# Nanobody variants against the Pam3 plug gp18 domain-containing protein

The target is the cyanophage baseplate Pam3 plug gp18 domain-containing protein from Enterobacterales.

Target sequence: MQFNEIPLSPDNQQFRVLLGDTTYTLRIIWRDAAGWIMDVMDSGGAALLSGVPLLTGVNLLRQYPQLGIDGALVVATDKGAPDEPTKTNLGTYSHLIFVQE

Starting nanobody (VHH), numbered sequentially along the chain: QWQLVESGGGLVQAGGSLRLSCTASGRDFSKRVLGWYRQTAGNEREWVAYIINFRVAFYADSVKGRFTISRDNAKNTVYLQMNSLKPEDTAVYYCAAYLRQRLTPGTKKFSPSWGQGTPVTVSS

This is the structural model for those sequences.
């Protein structure tokens, strides 16, 4: 298994990332009532997955096996940090991690 | 540099319970992802569970609801509580420690550190 952190900052951001053998575009946006929200797009910008909150305790991709992403996206927070990512701690005390075999 | 020592294996009747422990010697235990694997004769090691931090844990489908992984960073120890044991759970159980890496272009794969294993036999 491999555990690879996707670098984030506490900013609205969009970037390309290689997940397995395929490059995707991730968009991470703070929404006041919902927290940090992730969208996944293909390399051409077509939406594949929208509106996924960055929450601990789940594989963020578990309901989307049709995407064919060979791995899991999970959220972990550091000891002493809140249980879920905050507006200000994304990337420093809260982490998005790609897990693959 | 990193040494992992498993304990708590043994012979148990089906339906019984065991608790495995794995103690690490080394620095930065809290920064590692810890896992349990098992191996039967003639087969590759298969993952059982991993825990990313003090509570973010994941399980293989074959053990969900029966096994619980936990860690105590103050004791440099990871645990596997195995309940409702079945004969097919018979294996050598290995503790593993992984580096958590930054995902970059060209990220290299690293082998985990392994313990020596602790045998578990579940009789029918």

Every structure and outcome described here comes from a model's prediction, not from an experiment.

## CDR3 and the target's N-terminal strand

The first variant carries Phe110Val in CDR3, where the binder's Phe110 uses its backbone to hydrogen-bond with target Gln2. The mutation is predicted to improve binding greatly, and this variant becomes the current lead. Val110 keeps the same hydrogen bond, while binder Arg100 gains a contact with target Phe3. A smaller, beta-branched side chain may let the loop settle better against the target, though the contacts alone do not explain so large a gain.

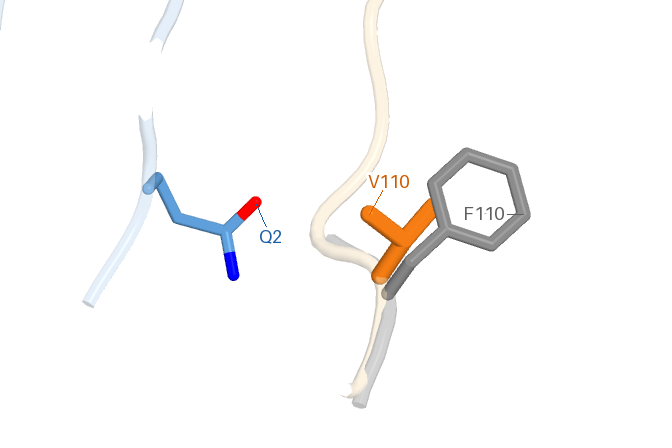
Phe110Val beside target Gln2, with the old side chain in gray, the new one in orange and the target in blue. Here and below, any dashes link polar atoms that lie close in one sampled model; the text follows the consensus of the predictions, so the two can differ.

Leu99Val shortens a CDR3 residue that only grazes target Phe3. The predicted effect is neutral, so Leu99 stays. Valine makes the same marginal contact, which suggests that neither side chain contributes much to the interface.

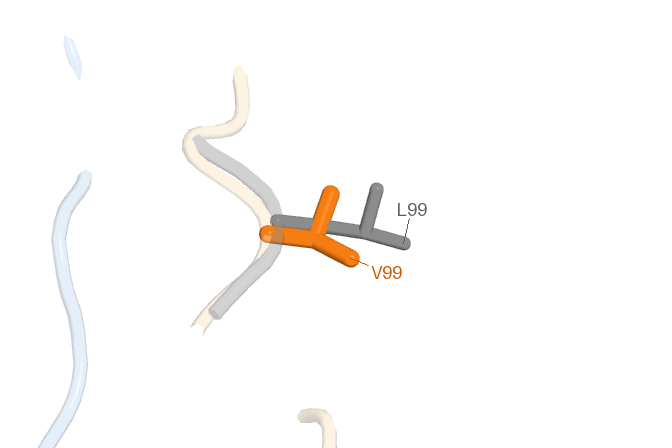
Leu99Val, with no target residue close enough to be drawn.

## CDR2 and the target's loops

In CDR2, Arg55Lys replaces an arginine that forms a salt bridge with target Asp83. The calculation has no clear preference, and the current lead is unchanged. Lysine forms the same bridge, so a positive charge on a long side chain appears sufficient for this pairing.

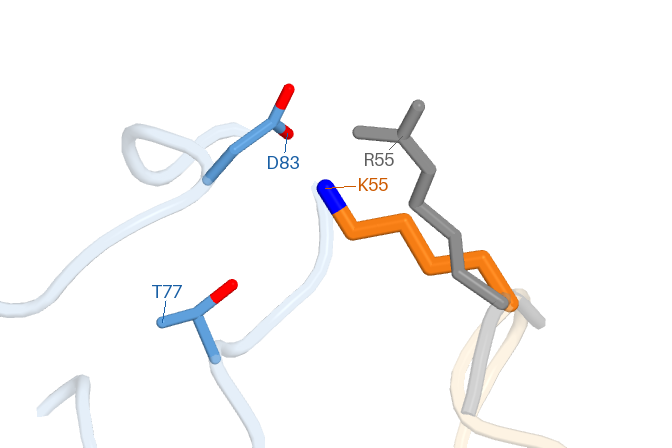
Arg55Lys with target Thr77 and Asp83.

Phe58Gln puts a polar amide in place of a CDR2 ring that rests against target Gly57, Val58 and Val74. Predicted binding stays about the same, and the mutation is not kept. Glutamine only brushes target Gly57, Val58 and Asn59. Since losing the ring costs so little, it may contribute less than its contacts suggest.

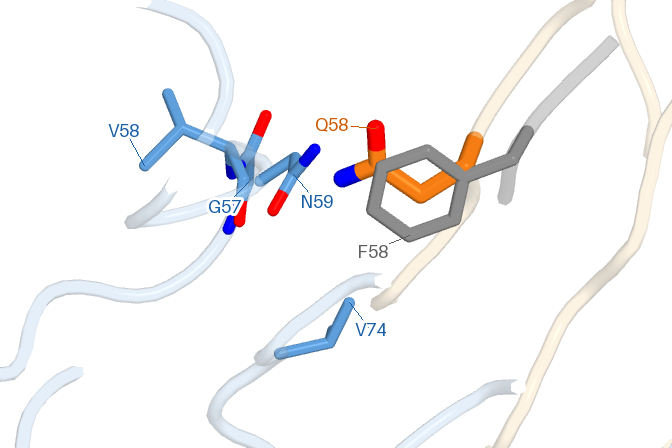
Phe58Gln with target Gly57, Val58, Asn59 and Val74.

## CDR3 around target Met1, Phe3 and Glu5

Arg100Phe changes a CDR3 residue that lies against target Phe3 and Ile97 and forms a salt bridge with Glu5. This variant is disfavored by the calculation, so Arg100 remains. Phenylalanine touches the same target residues but cannot pair with the charge of Glu5, and binder Ile52 loses its contact with target Val74. Arginine probably suits this site because it offers both a hydrocarbon stem for the nonpolar residues and a charged tip for the carboxylate.

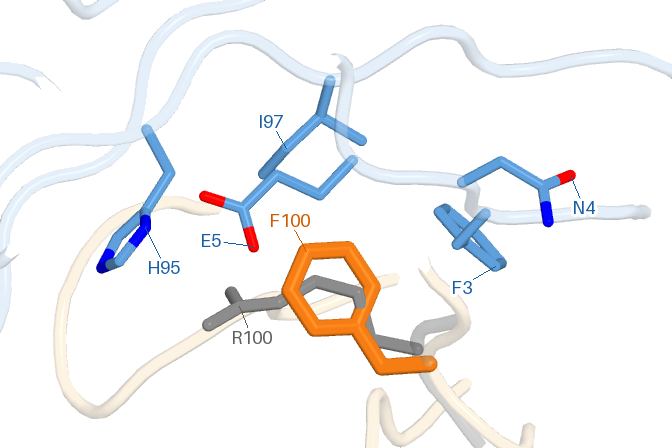
Arg100Phe with target Phe3, Asn4, Glu5, His95 and Ile97.

Nearby, Tyr98His puts a smaller ring where the binder's tyrosine leans on target Met1 and Phe3. The predicted effect is positive, and the variant becomes the current lead. Histidine preserves those contacts and adds a hydrogen bond to the backbone of Met1, which the binder's framework residue Tyr37 now touches too. The imidazole likely helps by placing a polar nitrogen within reach of that backbone while still offering a flat face for packing.

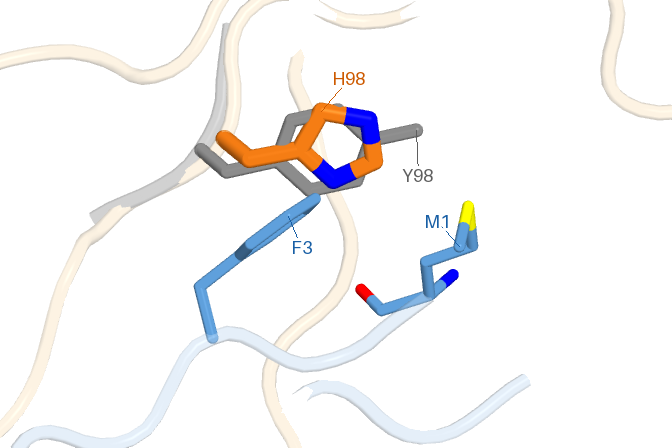
Tyr98His with target Met1 and Phe3.

## CDR2 near target Gly57 and Lys79

Phe58Gln is now tried with His98 in place, again removing the ring that meets target Gly57, Val58 and Val74. It is neither favored nor disfavored by the calculation, and Phe58 stays. This time glutamine hydrogen-bonds to the backbone of Gly57, while binder Tyr37 loses contact with target Met1. The new bond may simply offset the lost packing.

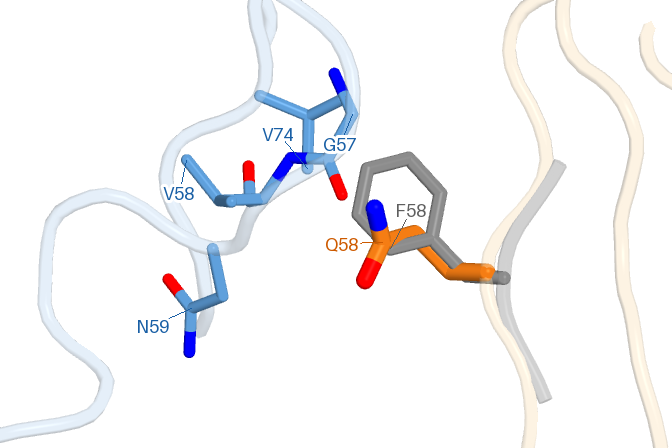
Phe58Gln alongside target Gly57, Val58, Asn59 and Val74.

Phe54Asn replaces a CDR2 ring that sits against the charged target residues Asp78 and Lys79. Binding is predicted to change little, so the mutation is set aside. Asparagine makes no lasting contact with the target, although binder Arg55 gains a hydrogen bond to the backbone of target Ala81. An aromatic ring seems dispensable beside this polar loop.

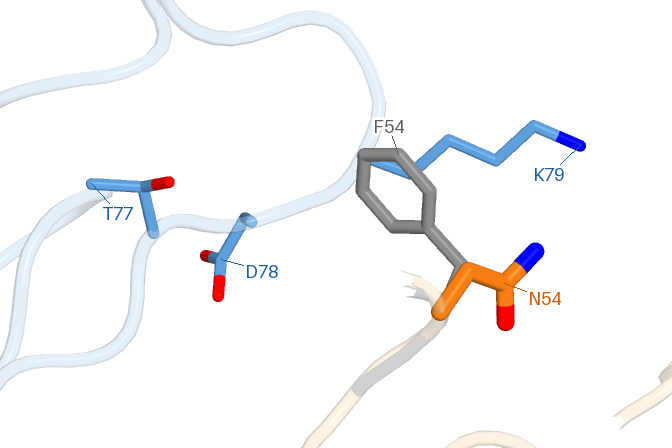
Phe54Asn with target Thr77, Asp78 and Lys79.

Phe58Asn brings a shorter amide to the binder position that contacts target Gly57, Val58 and Val74. The predicted effect is neutral, leaving the current lead as it is. Asparagine has no consistent target partner, and the binder also loses the contacts of Tyr37 with target Met1 and of Ile52 with target Ala76. The contacts do not explain why these losses are tolerated.

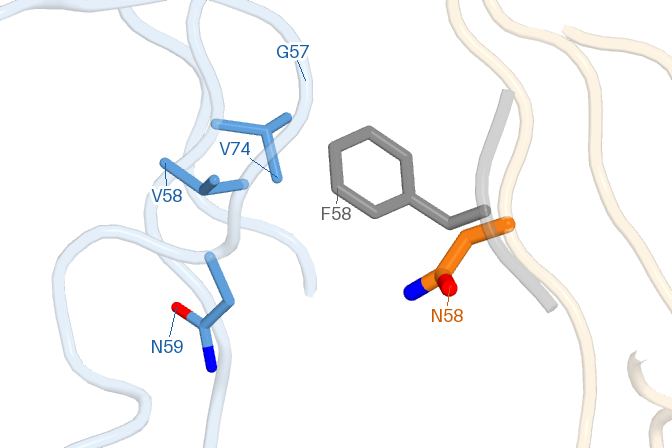
Phe58Asn with target Gly57, Val58, Asn59 and Val74.

## CDR3 beside target Asn4

Thr107Asp introduces a negative charge at a CDR3 position that lightly touches target Asn4. The mutation is predicted to impair binding and is dropped. Aspartate makes no stable contact with the target, but losing so faint an interaction hardly accounts for the result. The charge may be unwelcome here, or threonine may help to shape the loop.

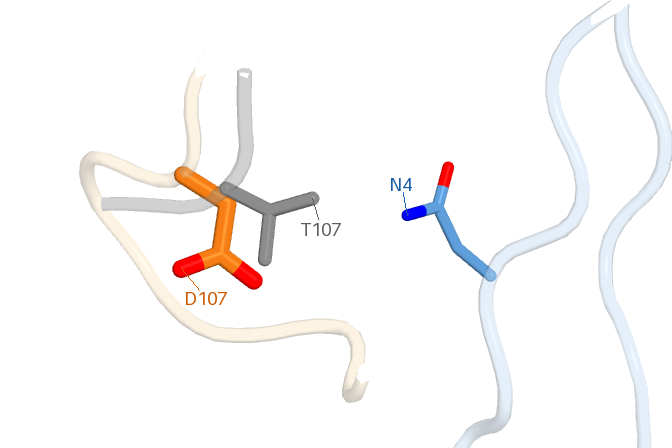
Thr107Asp with target Asn4.

## CDR2 near target Ala76 and Asp83

Val56Met lengthens a CDR2 side chain that nestles against target Thr56 and Ala76. The calculation treats the two versions about equally, and Val56 is retained. Methionine reaches the same partners, so its extra length apparently finds no further useful surface.

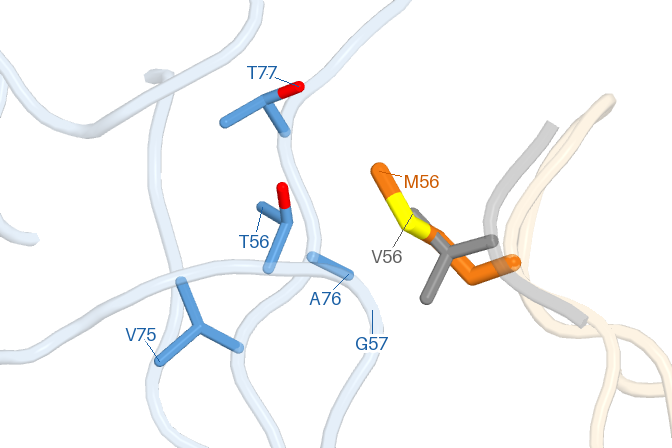
Val56Met with target Thr56, Gly57, Val75, Ala76 and Thr77.

Arg55Lys returns in the His98 background, where the binder's arginine still pairs with target Asp83. Predicted binding is essentially unchanged, and Arg55 stays. Lysine again preserves the salt bridge, supporting the idea that either basic residue can serve this aspartate.

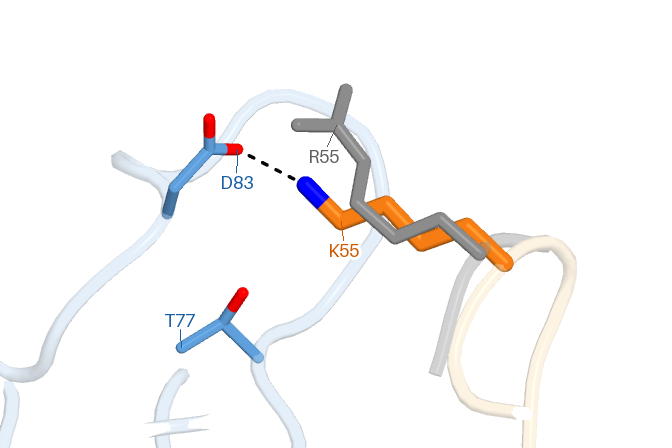
Arg55Lys alongside target Thr77 and Asp83.

## The bases of CDR3 and CDR1

Arg100Gly removes the binder side chain that spans target Phe3 and Ile97 and pairs with Glu5. The predicted effect is strongly negative, and the mutation is rejected. The model cannot place this variant on the target with confidence, so no new contacts can be described. Phenylalanine here gives up the charge, whereas glycine gives up the packing as well and may loosen the loop, which would account for its heavier penalty.

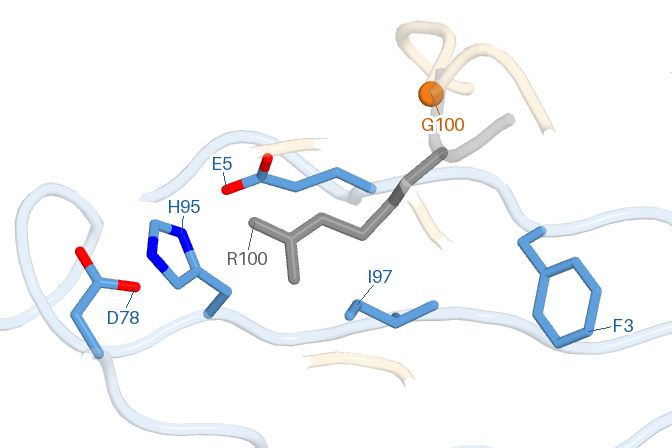
Arg100Gly with target Phe3, Glu5, Asp78, His95 and Ile97.

In CDR1, Leu34Ile alters a residue with no regular target contact. The calculation is indifferent, so Leu34 remains. Isoleucine does not engage the target either, and the nanobody presumably accommodates both of these similar hydrophobic side chains.

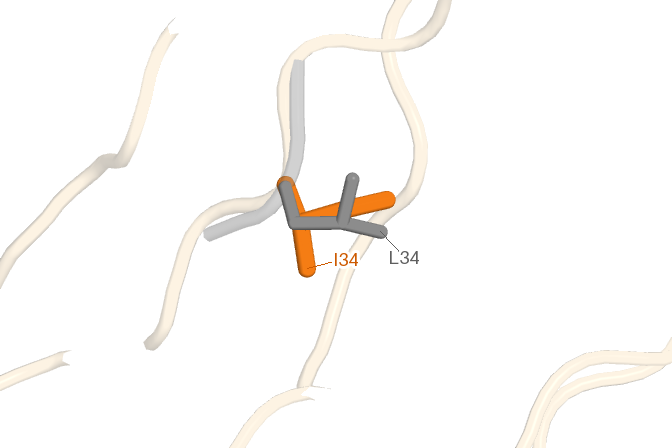
Leu34Ile, with no target residue near enough to be shown.

## CDR2 against charged and nonpolar surfaces

Phe54Glu places a carboxylate where the binder's ring lies against target Asp78 and Lys79. This variant is favored by the calculation and becomes the current lead. Glu54 forms a salt bridge with Lys79, while binder Arg55 settles against Asp78 and hydrogen-bonds to the backbones of target Asp78 and Ala81. Asparagine at position 54 also removes the ring and allows the Ala81 bond, without benefit. The gain therefore probably comes from the charge pair, perhaps helped by the closer fit of Arg55.

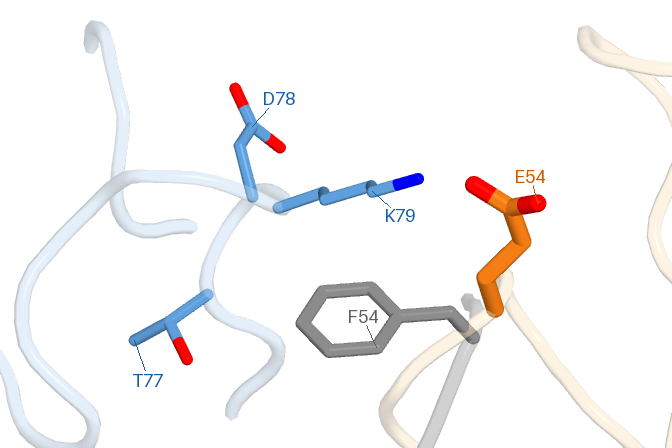
Phe54Glu with target Thr77, Asp78 and Lys79.

Phe58Met substitutes a flexible, nonpolar chain for the binder ring that touches target Gly57, Val58 and Val74. The mutation is predicted to improve binding and joins the current lead. Methionine keeps those contacts and extends them to target Asn59. Binder Ile52 also gains contact with target Val74, while binder Tyr37 loses its contact with target Met1. Methionine may follow this surface more closely than a rigid ring, which does no better than the amides that give up the packing.

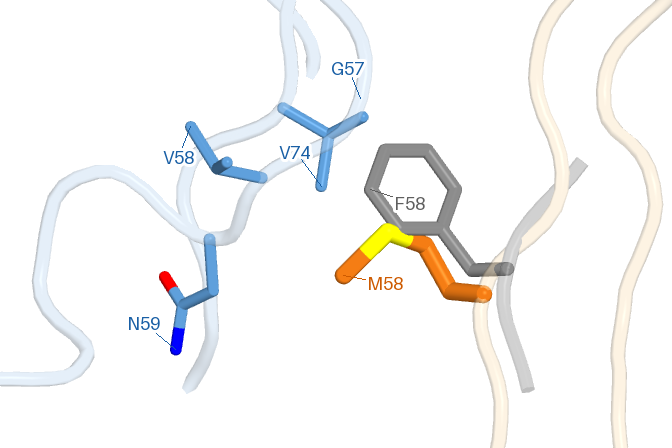
Phe58Met with target Gly57, Val58, Asn59 and Val74.

## The whole interface

The best design overall combines Phe54Glu/Phe58Met/Tyr98His/Phe110Val, and the calculation strongly favors it over the starting nanobody, with a confidently modelled interface.

Final sequence: QWQLVESGGGLVQAGGSLRLSCTASGRDFSKRVLGWYRQTAGNEREWVAYIINERVAMYADSVKGRFTISRDNAKNTVYLQMNSLKPEDTAVYYCAAHLRQRLTPGTKKVSPSWGQGTPVTVSS

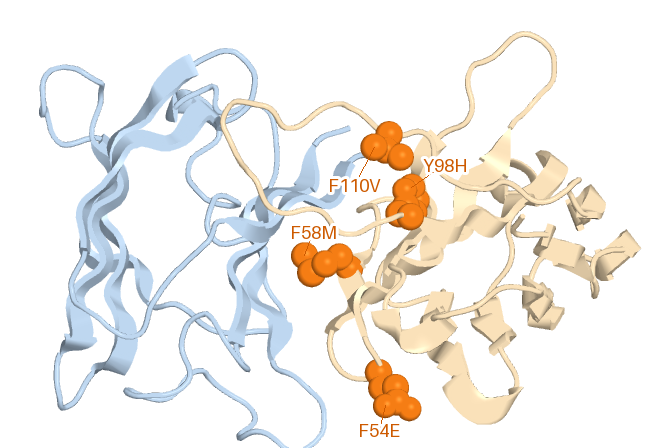
The final complex, with the target in pale blue, the binder in pale orange and the side chains that differ from the start as orange spheres.

The predictions favor a binder that runs CDR3 along the target's N-terminal strand. Binder Gln101 pairs backbone to backbone with target Phe3 and Glu5, and Leu103 does so with Glu5 while resting against Asn4, Ile6 and Val17. Binder Val33, Trp47 and Tyr50 together cover target Met1 and Phe3, and Ile52 meets target Val74, Ala76 and Ile97. These binder positions are not varied here, so their roles rest on the modelled structure alone.

Among the CDR3 residues tested, the predictions prefer arginine at 100, which supplies both packing and a charge for target Glu5. They also favor histidine at 98, a compact ring that can hydrogen-bond, and valine over phenylalanine at 110. In CDR2 they favor complementary charges, with glutamate at 54 facing target Lys79 and arginine or lysine at 55 facing target Asp83, along with a flexible, nonpolar methionine at 58.

The changes to avoid, according to the calculation, are phenylalanine or especially glycine at 100 and aspartate at 107. Amides at 54 or 58 and the hydrophobic swaps tried at 34, 56 and 99 offer no predicted gain.